Interviewer: The target is a small peptidoglycan-associated lipoprotein from Paenibacillus: MRKLLLLALLVTLITGCSSNDREKAIDYLVKNQTNDVTVIVFGDKPSERSYIIDLQKNLQYINENLRTDNPIANVSYIDVSEKQQYNLEEIFKIQTYPHIIVFEKNQIVLEAQTPDEIVRFYEKEK

The starting binder is a nanobody: EVQLVESGGGLVQAGGSLRLSCVASGIIFKFSAVAWYRQPPGNERDWVATISGSTTKYADSVKGRFTVSRDNAKNTLYLQMNSLEPEDTATYYCWDKWIDIWGQGTLVTVSS

Where does it sit?

Designer: Against a helical stretch and a nearby strand. Its CDR1 residues Ile28, Lys30 and Phe31 gather around the target's helical Gln56, Leu59 and Gln60. From CDR3, Ile99 meets target Arg49 and Ile52, while Trp98 spans Ile52 and the strand's Tyr77. Every structure and outcome here is computed rather than measured. Numbering runs sequentially along each chain, without an antibody scheme.

Interviewer: Call the best design so far the parent. What does the replacement I99M do in CDR3?

Designer: It leaves the modelled interface about as good, so the parent stays. Methionine rests against target Arg49 and Ile52 as isoleucine does. The backbone hydrogen bond to Arg49 goes, while binder Trp98 picks up target Leu55. Another hydrophobic side chain seems acceptable here.

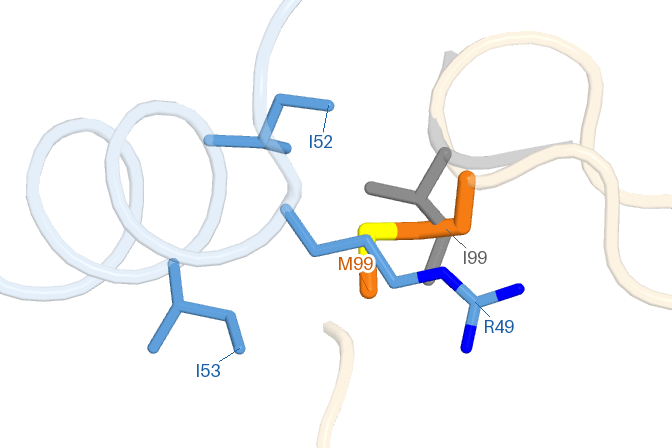
I99M, with the old side chain in gray, the new one in orange, and target Arg49, Ile52 and Ile53 in blue. The close-ups each come from a single predicted structure, whose polar contacts are dashed; a bond that most other predictions lack is treated as absent in the text.

Interviewer: What about I28A with F31Y, both in CDR1?

Designer: That variant underperforms in silico. Alanine keeps the backbone hydrogen bond to target Gln56 but loses isoleucine's packing against Gln56 and Gln60. Binder Tyr31 trades target Gln60 for Val75. Although binder Trp98 gains contacts with target Val41 and Ser47, thinner coverage of the helix may outweigh them. Either replacement could be responsible.

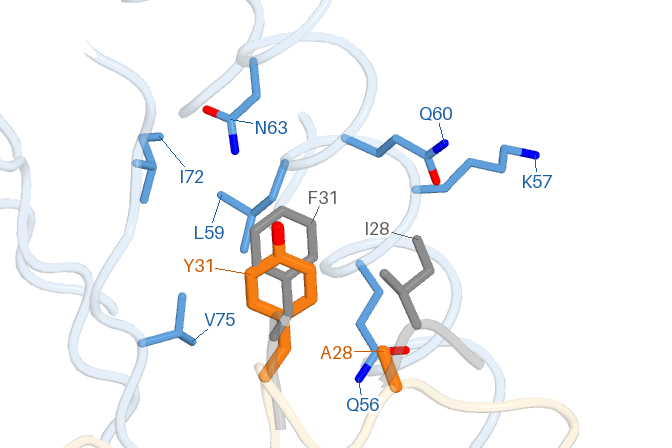
F31Y and I28A beside target Gln56, Leu59, Gln60 and Val75.

Interviewer: And I27N, in the same loop?

Designer: The modelled interface deteriorates. Isoleucine only grazes target Ile53 and Gln56, and asparagine finds no lasting partner. Yet the pose shifts: binder Ile28 and Phe31 lose contacts with Gln56, and binder Phe29 moves onto it. A hydrophobic residue at 27 may help seat the loop.

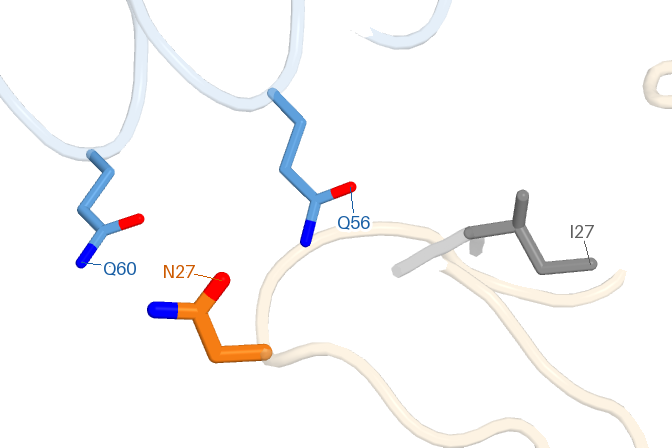
I27N near target Gln56 and Gln60, with the old binder overlaid on the new pose.

Interviewer: How does F31L fare together with I99R?

Designer: It falls below the parent in silico and adopts another pose. Where Phe31 lies on the helix, Leu31 meets target Tyr28, Leu29, Ser76 and Ile78. Binder Arg99 leaves target Arg49 and Ile52 for Gln56. Losing the aromatic ring could matter, as could bringing a positive charge toward Arg49.

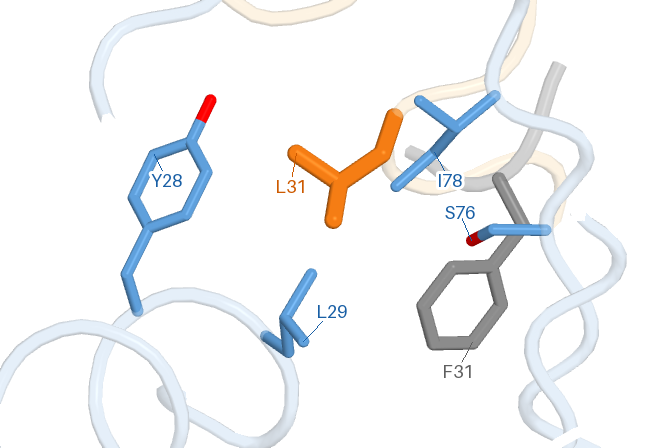
F31L with target Tyr28, Leu29, Ser76 and Ile78, the old binder superposed on the new pose.

Interviewer: What happens with K30Q in CDR1?

Designer: The modelled interface improves, and this variant becomes the parent. Lysine's hydrogen bond to target Gln60 disappears, and glutamine merely brushes target Ile72 and Ala73. The replacement removes a positive charge, but those contacts don't explain the gain.

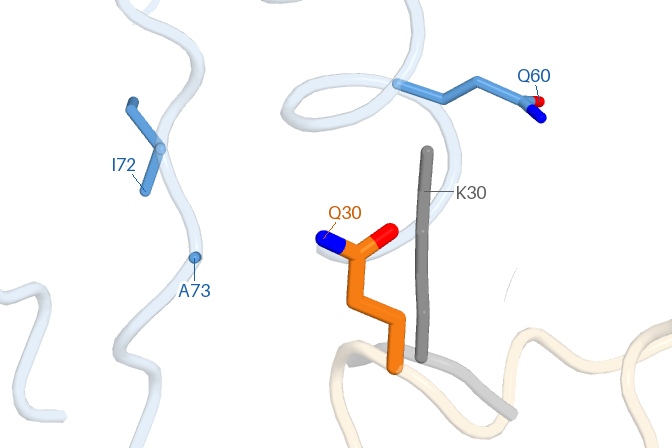
K30Q alongside target Gln60, Ile72 and Ala73.

Interviewer: Back in CDR3, what does I99H do?

Designer: It underperforms in silico by a wide margin. Histidine retains the backbone hydrogen bond and packing with target Arg49, but loses Ile52, and the pose shifts. A flat, polar ring is probably a poor substitute for an aliphatic chain against that hydrophobic residue.

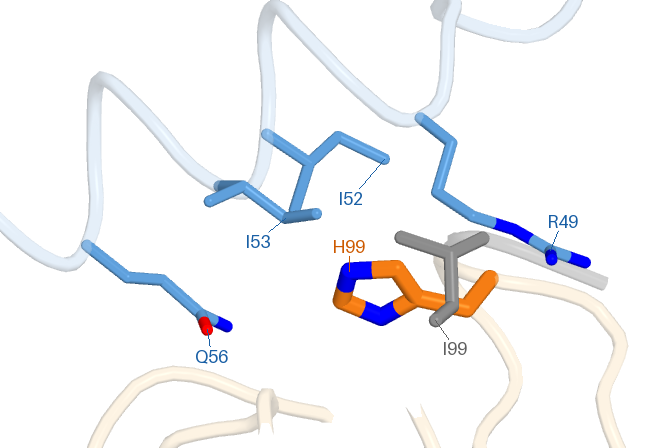
I99H among target Arg49, Ile52, Ile53 and Gln56.

Interviewer: Suppose F31H is paired with S54V in CDR2.

Designer: The modelled interface deteriorates sharply, in a different pose. The parent's Phe31 covers target Gln56, Leu59, Gln60 and Val75, whereas histidine hydrogen-bonds to target Tyr28 and lies against Leu29 and Ile78. Binder position 54 moves from the fringe of target Asn32 and Thr34 to Gln85. The original patch may need phenylalanine's nonpolar ring, though the two effects aren't separated.

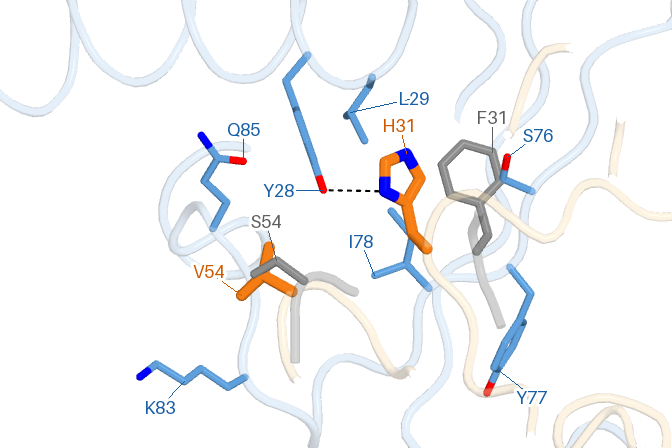
F31H and S54V with target Tyr28, Leu29, Ile78 and Gln85, the old binder overlaid on the new pose.

Interviewer: And Q30G?

Designer: This variant does far worse than the parent in silico. Glutamine's faint contact with target Ile72 and Ala73 dwindles to Ala73 alone, and the pose shifts. So little contact is lost that the cause may be glycine's flexibility, loosening the loop beside binder Phe31.

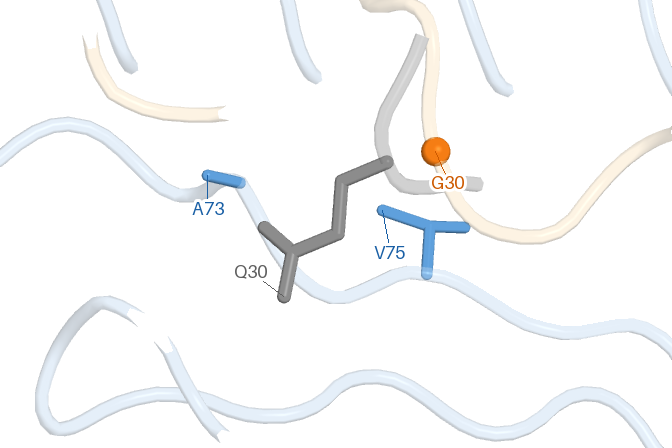
Q30G near target Ala73 and Val75, with the old binder superposed on the new pose.

Interviewer: What comes of G53Y in CDR2 plus I99V in CDR3?

Designer: The pair outperforms the parent in silico, and both are carried forward. Glycine hardly reaches target Ala73, while tyrosine packs against it and Thr34, also hydrogen-bonding to the latter. Valine preserves the aliphatic contact with target Arg49 and Ile52, though without the backbone hydrogen bond in this model. The added CDR2 contact is a plausible cause, but neither replacement appears alone.

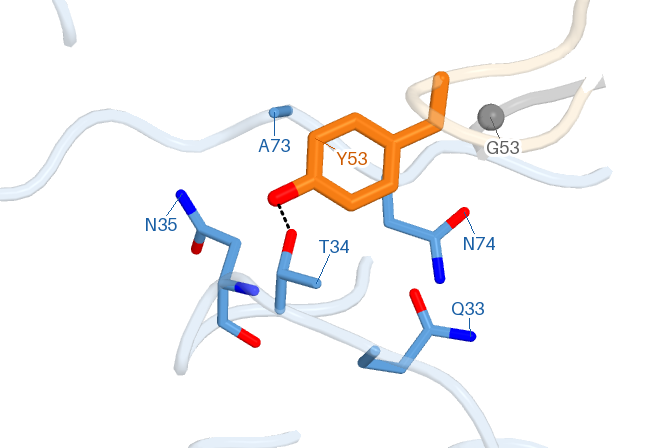
G53Y beside target Gln33, Thr34, Ala73 and Asn74.

Interviewer: How about I27L with W98S?

Designer: Together they underperform in silico. Leucine, like isoleucine, only skims the helix. Serine keeps tryptophan's contact with target Tyr77 but loses Ile52, and new hydrogen bonds from binder Phe31, Ser32 and Ser54 don't compensate. The large indole may be needed to bridge helix and strand, although position 27 could contribute too.

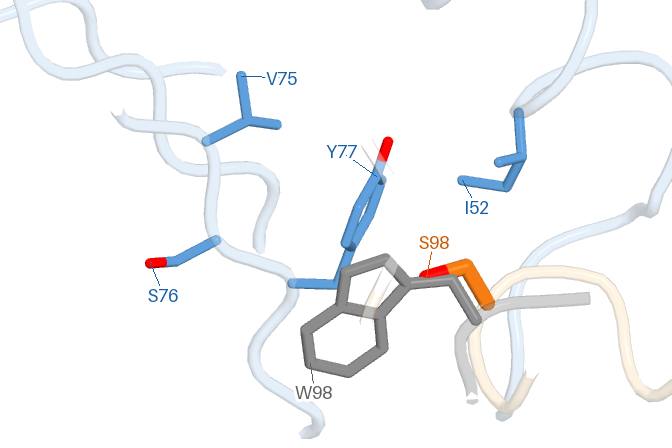
W98S with target Ile52, Val75, Ser76 and Tyr77.

Interviewer: What about S32N in CDR1 with Y53Q in CDR2?

Designer: There is a large deterioration in the modelled interface. Serine lightly touches target Gln56, whereas asparagine hydrogen-bonds to Ser76 and the Tyr77 backbone. Binder Gln53 gives up target Thr34 and Ala73 to bond with target Tyr28 and Gln84. These bonds belong to a different pose, so they probably come at the expense of the parent's fit.

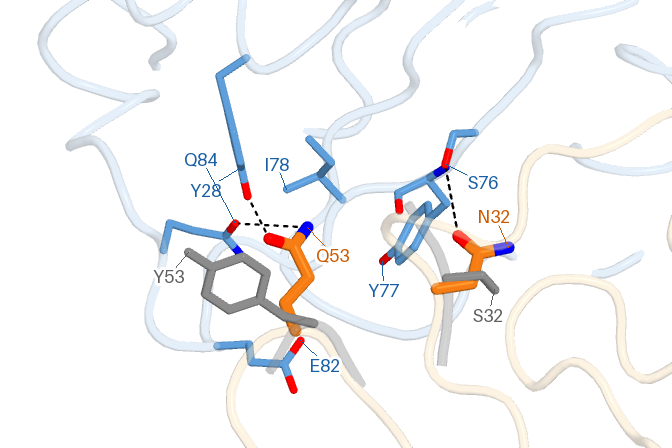
Y53Q and S32N with target Tyr28, Ser76, Tyr77 and Gln84, the old binder overlaid on the new pose.

Interviewer: And S52Q with Y53N, neighbours in CDR2?

Designer: The modelled interface improves, making this the new parent. Binder Ser52 has no stable partner, but the longer glutamine hydrogen-bonds to target Ser76 and the Val75 backbone. Binder Asn53 exchanges tyrosine's contacts for packing against target Asn74 and its own bond to that backbone. Binder Trp98 also gains Val75. Amides both donate and accept hydrogen bonds, which likely suits an exposed strand edge, though the credit belongs to the pair.

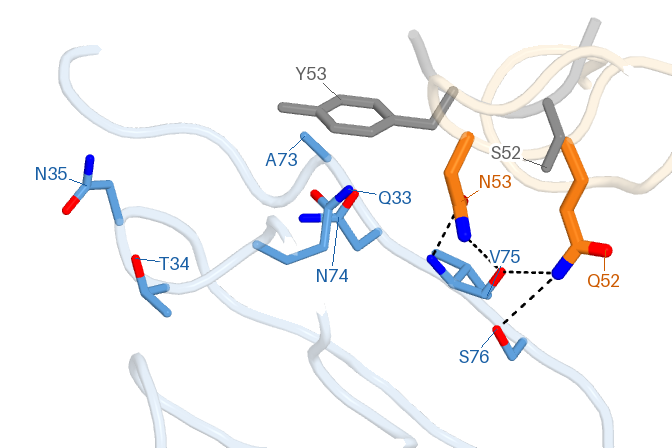
Y53N and S52Q alongside target Asn74, Val75 and Ser76.

Interviewer: What do Q30W and V99Y do together?

Designer: They underperform severely in silico. In the parent, Gln30 sits at the edge of target Asn63 and Ile72, while Val99 lies against Arg49 and Ile52, its backbone now bonded to Arg49. The variant has no reliable pose, so its contacts can't be read. Either bulky ring might be hard to accommodate.

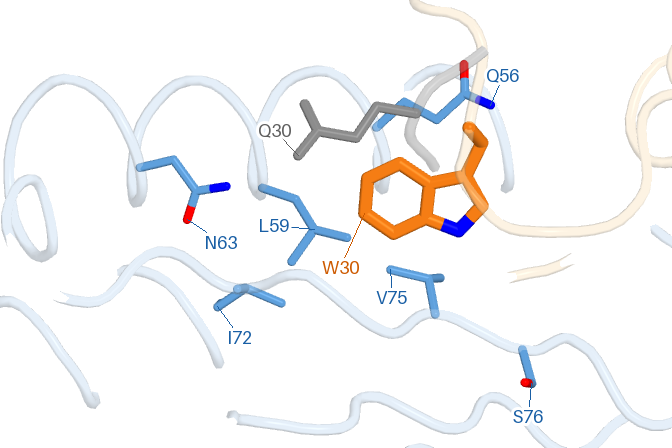
Q30W near target Leu59, Asn63 and Ile72, with the variant placed on the earlier design's pose.

Interviewer: How does I28L with N53G compare?

Designer: The modelled interface is worse. Leucine reproduces isoleucine's contacts with target Gln56 and Gln60. Glycine, however, loses asparagine's bond to the target's Val75 backbone and scarcely reaches Ala73 and Asn74. That points toward the missing amide, without excluding an effect of leucine's shape.

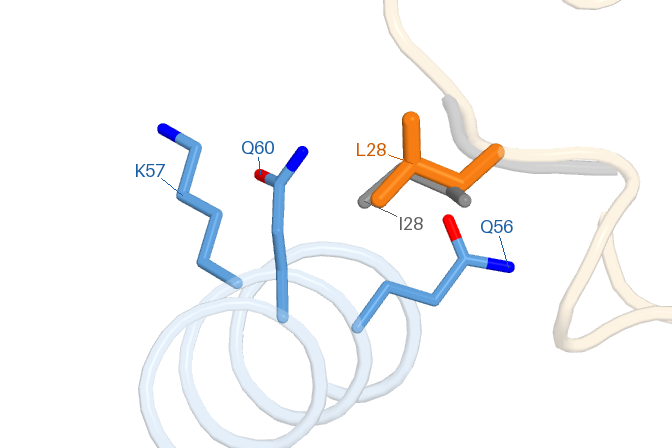
I28L beside target Gln56, Lys57 and Gln60.

Interviewer: And I28W with S32G, both in CDR1?

Designer: The variant underperforms its parent in silico. Tryptophan keeps isoleucine's contacts and adds target Lys57, while glycine, like serine, just brushes Gln56. Elsewhere, binder Val2 gains target Ile53, but Trp98 loses target Val75 and Ser76, and Val99 loses target Ile52. Extra bulk or flexibility in CDR1 may disturb how CDR3 sits.

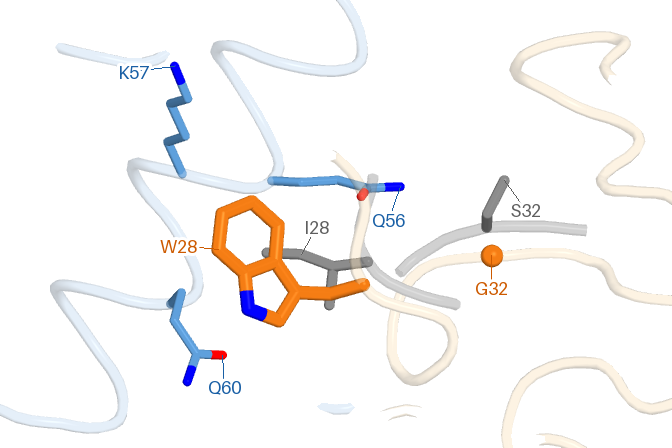
I28W and S32G near target Gln56, Lys57 and Gln60.

Interviewer: What about I28D with F29L?

Designer: The result is roughly level in silico, and the parent is retained. Aspartate keeps the backbone bond to target Gln56 and the packing against Gln56 and Gln60, adding a hydrogen bond to Gln60. Neither phenylalanine nor leucine at binder position 29 makes a persistent contact. Those target glutamines apparently accept a polar neighbour as well as a hydrophobic one.

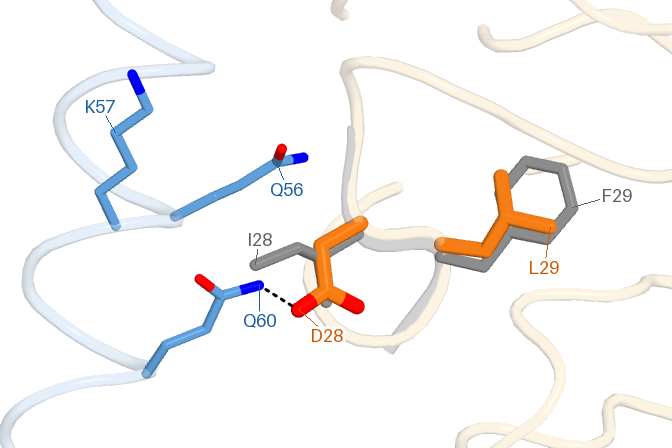
I28D and F29L with target Gln56, Lys57 and Gln60.

Interviewer: Which design is best overall?

Designer: The one carrying K30Q, S52Q, G53N and I99V relative to the start. It far outperforms the starting nanobody in silico, and its interface is predicted with confidence. Its sequence is: EVQLVESGGGLVQAGGSLRLSCVASGIIFQFSAVAWYRQPPGNERDWVATIQNSTTKYADSVKGRFTVSRDNAKNTLYLQMNSLEPEDTATYYCWDKWVDIWGQGTLVTVSS

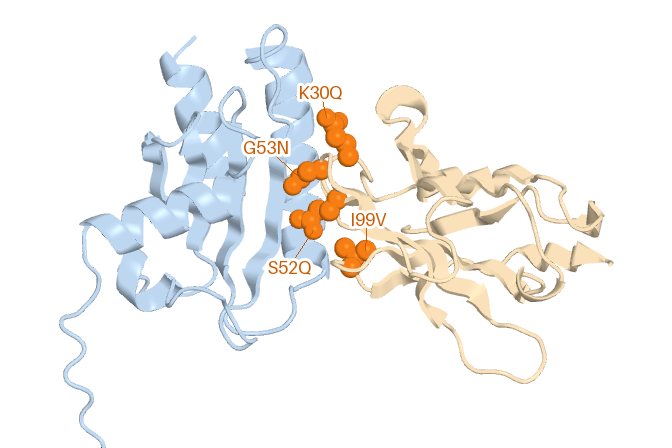
The whole final complex, with the target pale blue, the binder pale orange, and side chains that differ from the start as orange spheres.

Interviewer: So what does this target want from a binder?

Designer: The predictions favor packing along the helix combined with hydrogen bonds to the strand. In CDR1, that means Phe31 across target Gln56, Leu59, Gln60 and Val75, a hydrophobic Ile27 beside target Ile53, and a medium-sized residue at 28, such as isoleucine or aspartate. Glutamine is preferred at binder position 30 despite making little contact.

In CDR2, they favor the amides Gln52 and Asn53 together, both reaching the target's Val75 backbone. In CDR3, they favor Trp98 between target Ile52 and the strand from Val75 to Tyr77, with valine or a similar nonaromatic, hydrophobic residue at 99 against target Arg49 and Ile52. The binder's Asp100 backbone and Ile101 also engage Arg49.

They disfavor asparagine at binder position 27, glycine at 30 and histidine at 99. With less certainty, because the evidence comes from paired replacements, they also argue against replacing Phe31, shrinking Trp98 or Asn53, putting alanine or tryptophan at 28, and placing tryptophan at 30 or arginine or tyrosine at 99. New contacts that come with a displaced pose bring no predicted benefit in these variants.